Mutating a minibinder against an HPt domain

A histidine on one of the target's helices stood out in this binding site, with positively charged side chains nearby and a hydrophobic patch alongside. The target was an HPt domain-containing protein from Planctomycetota, and the sequence used may represent a single domain of it. All structures and binding changes described here were computed, and none was checked by measurement.

Target sequence: MNDQQRTRFGEALQRLGGDEETMEMMATIVTEDAPKVLERWSDELQAKDLDAYARTGHALKGLLSTFETNEPVSRIQPLIDDARKNDVAAVRTSHASVVPEIDELLSEISAIL

Starting design, a 74-residue minibinder: MSKLERKVEEAKRILREEIEKEKDEEARRLLEKALSQLESHPVKKLVFIVEGDEEPVIFLFAQFLRGSSYKAYV

A model of the two together, with the target as the first chain:
């Protein structure tokens, strides 16, 4: 990790006691798994399976919270809440705005590798 | 008891609490599998992250002494 990356993910790194090897291992896991979880999440919205959507959103939040707990990750919970209320229109609108931000976060995480 | 052993026992305790609270069958099965893995295999390295209070998100990654590993996020 370079100095800019240590600053960007400083809270996550501090949670690991400064263990950059573990941080890089977690970046490998997230980079491999998060695109698959995002694809499933999108498929569930398209199918209007909002119960599955909420479950997948919760898992995605758990995976990404290893690196970031603020935006864009904090924007996942409102999507889960709207899905549990069966508000498809609200979910579709917010999903479209949040996913590009998550993609950007994933690019930052993958650059650790 | 080592720091690692304390972390593993704390992770098991939290998993047991979350299993009891979890109403969703699929999520509960994932938590139960995670607990079973930690109970069945001596742990070499553990990453266990819990975020949130009422509906916490959980990330688990374990490397076992025998060389296998396990991950879960719920």
């Amino acid at each position: 990790m370079n100095d800019q990356q240590r600053t960007r993910f400083g809270e996550a790194l501090q949670r690991l006691g400064g263990d950059e090897e573990t941080m890089e291992m977690m970046a490998t896991i997230v980079t491999e798994d998060a695109p698959k979880v995002l694809e499933r999440w999108s498929d569930e919205l398209q199918a209007k399976d909002l119960d599955a959507y909420a479950r997948t959103g919760h898992a995605l939040k758990g995976l990404l919270s290893t690196f970031e707990t603020n935006e864009p990750v904090s924007r996942i919970q409102p999507l889960i809440d709207d899905a549990r209320k069966n508000d498809v229109a609200a979910v579709r609108t917010s999903h479209a705005s949040v996913v590009p931000e998550i993609d950007e976060l994933l690019s930052e995480i993958s650059a650790i590798l | 008891m080592s720091k690692l052993e304390r972390k593993v026992e704390e992770a098991k305790r939290i998993l047991r609490e979350e299993i009891e609270k979890e109403k969703d069958e699929e999520a509960r099965r994932l938590l139960e599998k995670a607990l079973s893995q930690l109970e069945s295999h001596p742990v070499k390295k553990l990453v266990f992250i819990v975020e949130g209070d009422e509906e916490p998100v959980i990330f688990l990654f374990a490397q076992f002494l025998r060389g296998s590993s396990y991950k879960a996020y719920v």

The binder presented three strands to the target's helices. Its Phe59, Phe61 and Tyr73 covered the hydrophobic patch, while its Pro56 and Val57 met the target's His58. Salt bridges linked binder Asp24 and Glu26 to target Arg55, binder Lys45 to target Asp19, binder Glu55 to target Arg84, and binder Lys71 to target Asp33. Every mutation was made in the working design, meaning the best binder so far, and judged against it.

Val57Gln placed a longer, polar side chain on the binder's second strand, where valine had rested against the target's His58, Lys61 and Gly62. The predicted call was reduced binding, so the starting design stayed. Glutamine kept those neighbours and added a hydrogen bond to His58, but binder Lys45 lost its salt bridge to target Asp19, and binder Glu51 left target Thr69. Accommodating the longer side chain may have shifted the binder, so that a local gain cost contacts elsewhere.

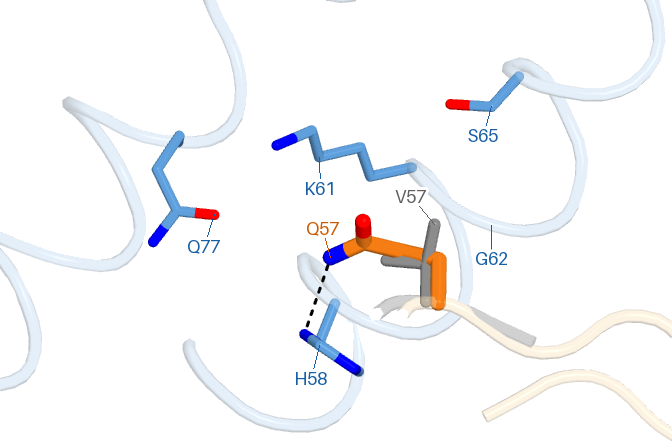
Val57Gln, with the old side chain in gray, the new one in orange, and target His58, Lys61 and Gly62 in blue. Dashes in these pictures mark polar contacts in a single prediction; the text goes by what most predictions agree on, which may be fewer bonds.

Glu55Asp shortened the binder loop residue that paired with the target's Arg84, while keeping its charge. In a word, the prediction was worse, and by a wide margin. No reliable bound arrangement emerged, so there were no new contacts to explain why such a conservative change cost so much.

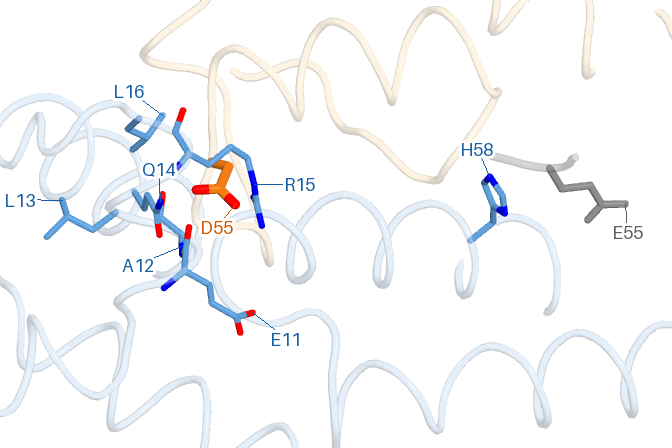
Glu55Asp overlaid on the earlier pose, with target Glu11 through Leu16 and His58.

Val57Ala trimmed the valine beside the target's His58, Lys61 and Gly62 to a methyl group. It yielded a binder expected to grip the target more firmly, and this became the working design. Alanine still touched His58 and Lys61 but gave up Gly62. Elsewhere, binder Phe59 and Phe61 both reached target Met26, and binder Val74 gained a backbone hydrogen bond with His58. Taken with the glutamine result, this suggested that a small side chain let the strands settle better against the helices.

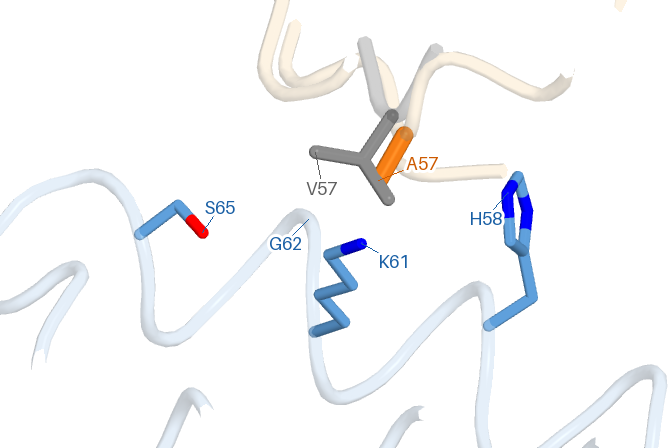
Val57Ala with target His58, Lys61, Gly62 and Ser65.

Phe59Trp enlarged a second-strand ring that sat among the target's Met26, Ile29, Leu63 and Thr66. Next to the working design, this variant was predicted to bind far worse. It could not be placed on the target with confidence. The hollow between those side chains probably suited a phenyl ring better than the wider indole.

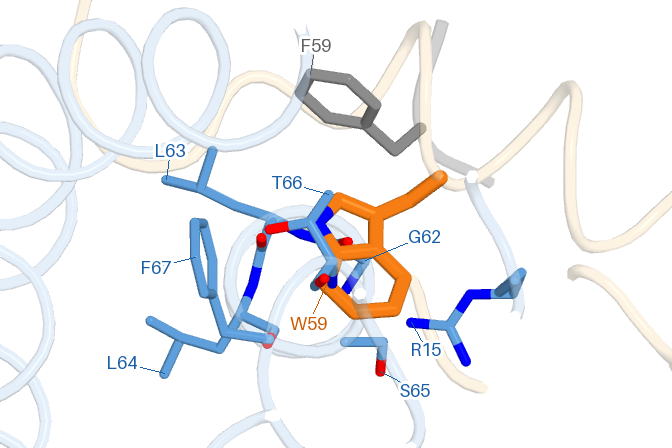
Phe59Trp overlaid on the earlier pose, with target Gly62, Leu63 and Thr66.

Ile58Asn + Phe61Trp altered two residues of the same strand. The isoleucine had only grazed target Gly62, whereas the phenylalanine lay against target Met25, Met26 and Ile29. The computed call was sharply reduced binding, with no dependable model of the complex. Asparagine may have destabilized the strand, or tryptophan may have crowded the methionines, but the two effects could not be separated.

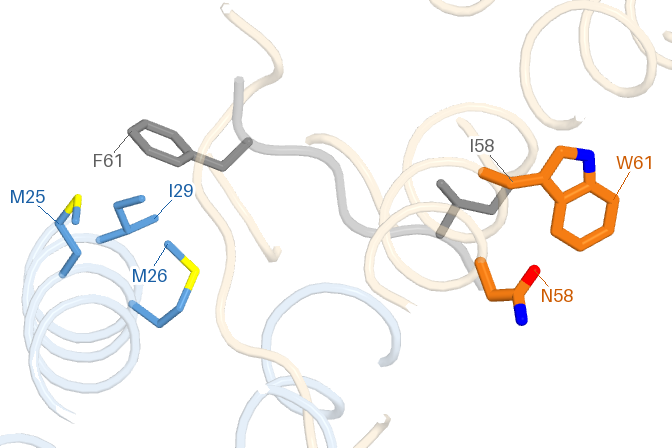
Ile58Asn + Phe61Trp overlaid on the earlier pose, with target Met25, Met26 and Ile29.

Glu55Asp was tried again, now alongside the binder's Ala57. In this setting the glutamate had a backbone hydrogen bond with target His58 as well as its salt bridge to Arg84. Summed up briefly, the predicted result was much worse. The binder's position was again uncertain, so the extra room at position 57 was evidently not enough to make aspartate acceptable.

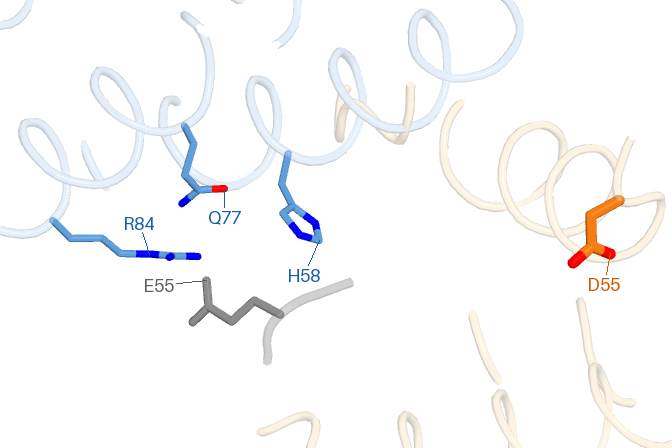
Glu55Asp overlaid on the earlier pose, with target His58, Gln77 and Arg84.

Lys33Glu + Phe59Met reversed a charge on the binder's second helix, at a residue with no lasting target contact, and replaced the ring that touched target Met26, Ile29, Leu63 and Thr66. The pair yielded a binder modelled as holding on far less firmly, and its contacts could not be trusted. Losing the ring seemed the likelier cause, although this design alone could not clear the charge reversal.

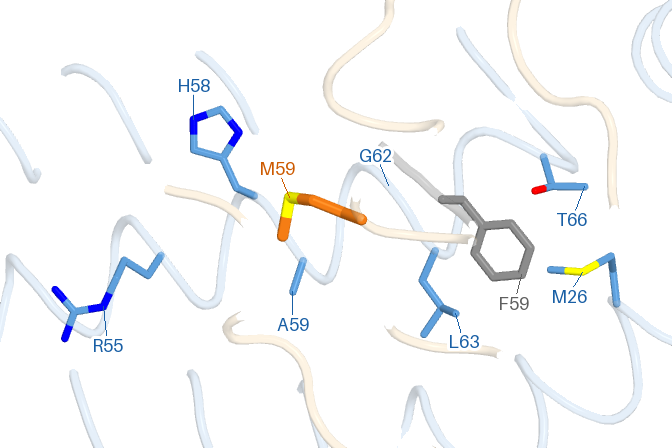
Phe59Met with target Met26, Leu63 and Thr66.

Glu51Leu + Glu55Asp made a first-strand residue hydrophobic where it met target Ser65 and Thr69, and shortened the loop glutamate that engaged target His58 and Arg84. Beside the working design, the variant was expected to bind much more poorly. No convincing complex was found. Glu55Asp had already caused a large drop alone, so little could be learned about the leucine.

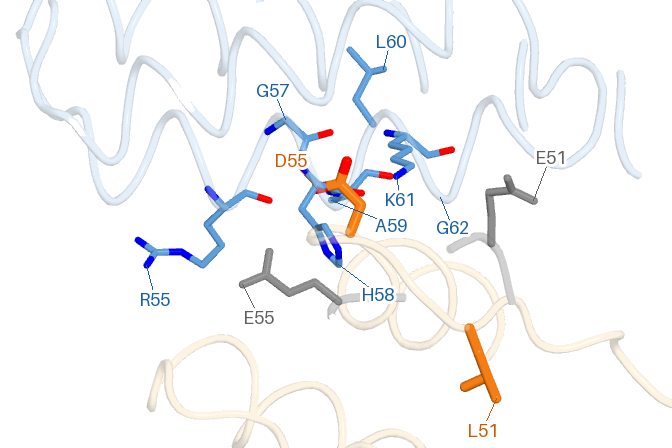
Glu51Leu + Glu55Asp overlaid on the earlier pose, with target Arg55, His58 and Lys61.

Lys45Leu + Pro56Leu introduced two leucines. The first-strand lysine had formed a salt bridge with target Asp19, hydrogen bonded to Thr22 and leaned on Met25, while the loop proline only brushed target His58. The prediction called for a steep loss of binding and left the binder's placement unresolved. Removing the lysine's polar contacts or loosening a loop stiffened by proline could each have been responsible.

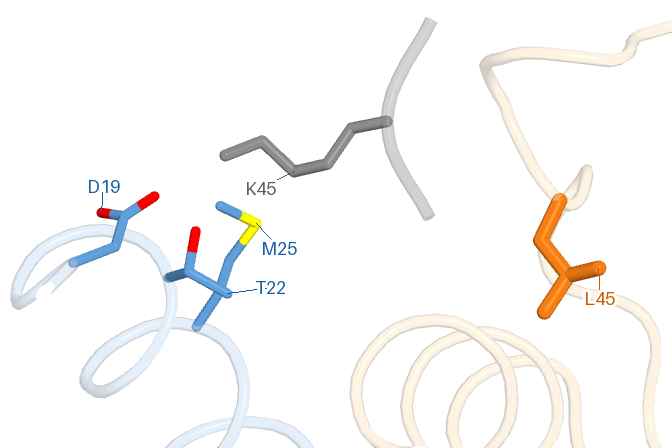
Lys45Leu overlaid on the earlier pose, with target Asp19, Thr22 and Met25.

Lys45Leu alone changed the same partner of target Asp19, Thr22 and Met25 and left the proline intact. The computed verdict, in short, was far worse. With this variant also lacking a credible bound position, the lysine mutation was sufficient for a large loss. Leucine could in principle still touch a methionine, but it offered neither a charge for Asp19 nor a side-chain hydrogen bond for Thr22, which probably mattered more.

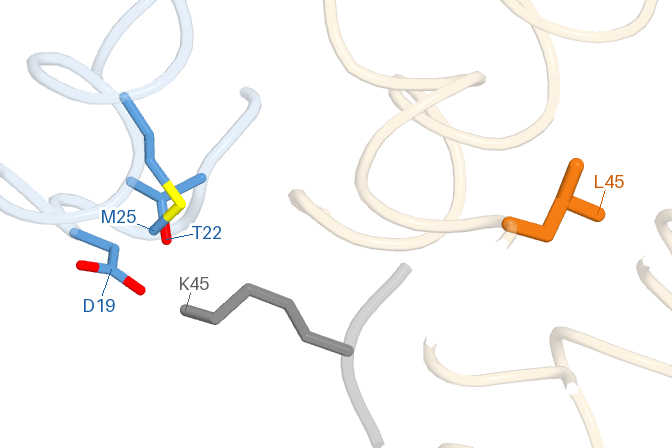
Lys45Leu superimposed on the earlier pose, with target Asp19, Thr22 and Met25.

Glu51Asp + Val74Ile shortened the glutamate next to target Ser65 and Thr69 and enlarged the binder's terminal valine, which had a backbone hydrogen bond with target His58. The resulting binder was predicted to grip less firmly than the working design. Aspartate kept both neighbours, but isoleucine lost the hydrogen bond and scarcely reached His58. Binder Lys45 gained packing against target Thr22, while binder Asp24 and Phe61 lost theirs against target Arg55 and Met26, respectively. Some of the contacts that had arrived with Ala57 were thus undone, a plausible cause that could not be assigned to either mutation.

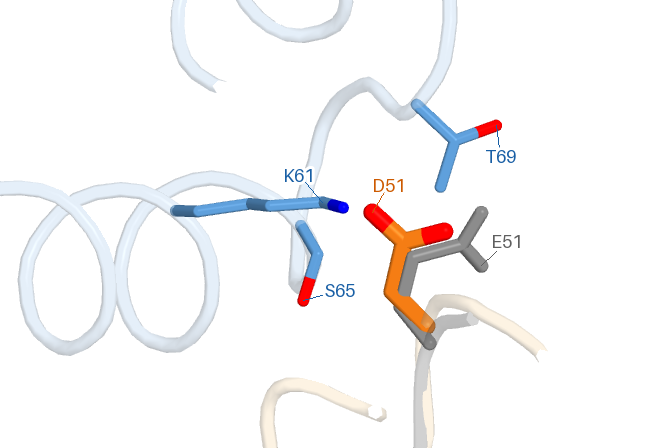
Glu51Asp with target Lys61, Ser65 and Thr69.

Phe59Met by itself put a flexible chain in place of the ring among target Met26, Ile29, Leu63 and Thr66. Compared with the working design, its modelled binding was far poorer. It had no well-defined position on the target, showing that this mutation did not need Lys33Glu to do damage. Since tryptophan had also fared badly, the pocket appeared to select for phenylalanine's shape as well as its hydrophobicity.

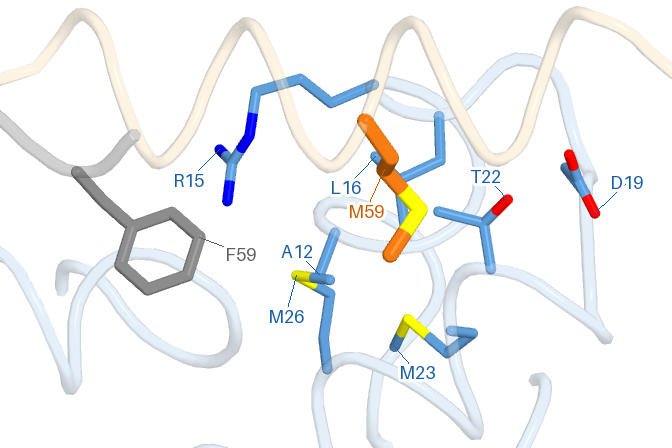
Phe59Met overlaid on the earlier pose, with target Leu16, Thr22 and Met26.

Lys45Phe + Tyr73Leu replaced the lysine serving target Asp19, Thr22 and Met25, together with a third-strand tyrosine that hydrogen bonded to target Asp33 and covered Val37, Ala59 and Leu63. The predicted call was greatly weakened binding. No trustworthy interface remained to inspect. Each mutation removed a polar group facing a target aspartate, so both were suspects, and the tyrosine's share was not isolated.

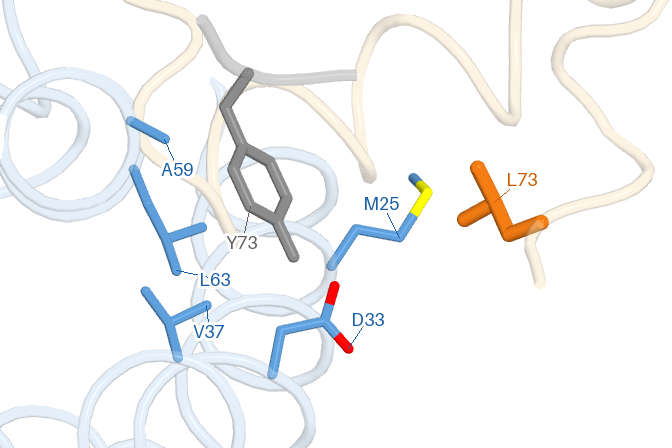
Tyr73Leu overlaid on the earlier pose, with target Asp33, Val37, Ala59 and Leu63.

Glu55Arg reversed the charge of the loop residue that contacted target His58 and Arg84. The word for this prediction was worse, very much so. Although the bound geometry was unclear, electrostatics offered a likely reason: a salt bridge had been exchanged for a positive charge facing Arg84.

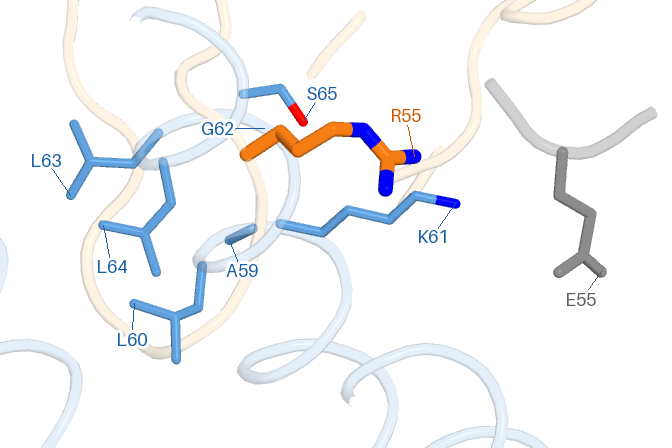
Glu55Arg overlaid on the earlier pose, with target Ala59 through Ser65.

Val47Phe put a large ring on the first strand, where valine touched target Met26. It gave a binder computed to hold the target far more loosely, with no reliable docking position. The binder's Phe59 and Phe61 already shared that methionine, so there may have been no room for another ring.

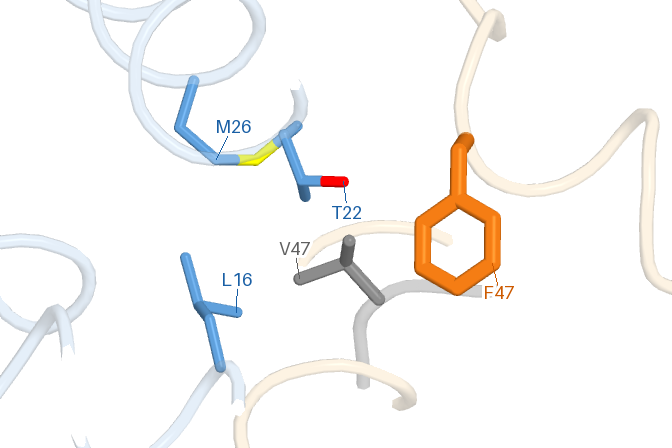
Val47Phe overlaid on the earlier pose, with target Leu16, Thr22 and Met26.

Glu55Tyr offered target His58 and Arg84 a neutral aromatic residue in place of the glutamate. Set against the working design, the variant was predicted to bind far worse, and its contacts could not be established. Tyrosine can stack with arginine or histidine, but here that possibility apparently did not replace a negative charge.

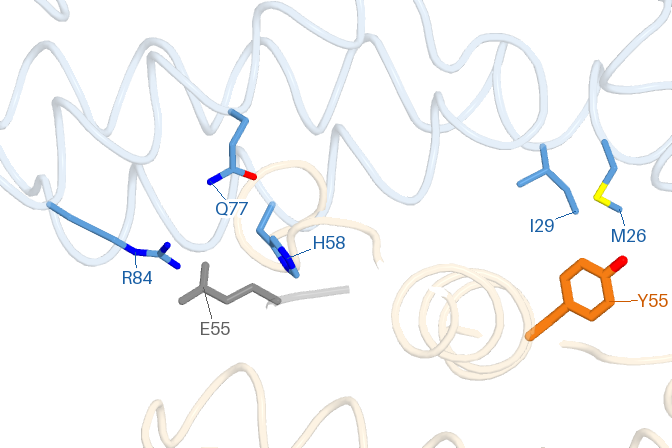
Glu55Tyr overlaid on the earlier pose, with target His58, Gln77 and Arg84.

Glu55Asp + Arg66Asp shortened the glutamate at target His58 and Arg84 and reversed the charge of a residue in another binder loop, which made no consistent target contact. The predicted call was enhanced binding, and both mutations entered the working design. Asp55 kept the salt bridge to Arg84 and the backbone hydrogen bond with His58. It added a backbone hydrogen bond with target Lys61 and hydrogen bonds to target His58 and Gln77, nestling against Gln77 despite the like charge of target Asp81 nearby.

Asp66 still made no steady contact with the target. Yet Glu55Asp alone had fared far worse in the same background, so Arg66Asp made the difference between those two variants. The contacts did not explain how. A change in loop conformation or overall charge was possible, and Arg66Asp was never tried alone. A mutation rejected in one setting could therefore still be useful in another.

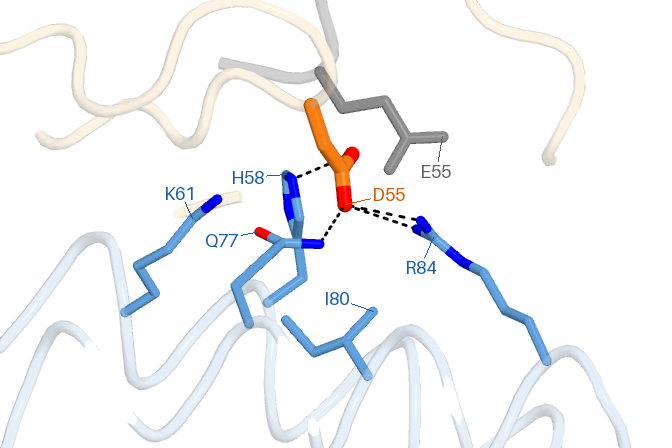
Glu55Asp with target His58, Lys61, Gln77 and Arg84.

The best design overall carried Glu55Asp + Val57Ala + Arg66Asp. It was predicted to bind far better than the starting design, and its interface was modelled with confidence.

Final sequence: MSKLERKVEEAKRILREEIEKEKDEEARRLLEKALSQLESHPVKKLVFIVEGDEDPAIFLFAQFLDGSSYKAYV

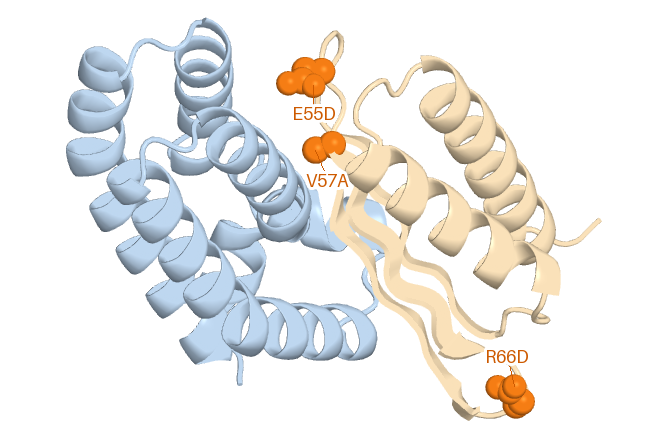
The whole final complex, with the target in pale blue, the binder in pale orange, and side chains that differ from the start as orange spheres.

Over the target's hydrophobic patch, the predictions favored keeping the binder's existing shapes: phenylalanine at 59 rather than tryptophan or methionine, and valine at 47 rather than phenylalanine. Binder Phe61 and Tyr73 completed that surface, although they were mutated only in pairs, which left their individual importance less certain. Beside target His58 and Lys61, the predictions favored a small residue at binder position 57, with alanine ahead of valine and glutamine behind both.

Around that core, the predictions favored complementary charge. Binder position 45 did best as lysine, facing target Asp19 and Thr22. Position 55 needed an acid facing target Arg84, with aspartate preferred only when accompanied by Asp66. The binder's salt bridges from Asp24 and Glu26 to target Arg55, and from Lys71 to target Asp33, were present in the best design but were never tested by mutation. The changes to avoid, on this computed evidence, were extra bulk in the packed core, hydrophobic replacements for the salt-bridging residues, and a positive charge opposite Arg84.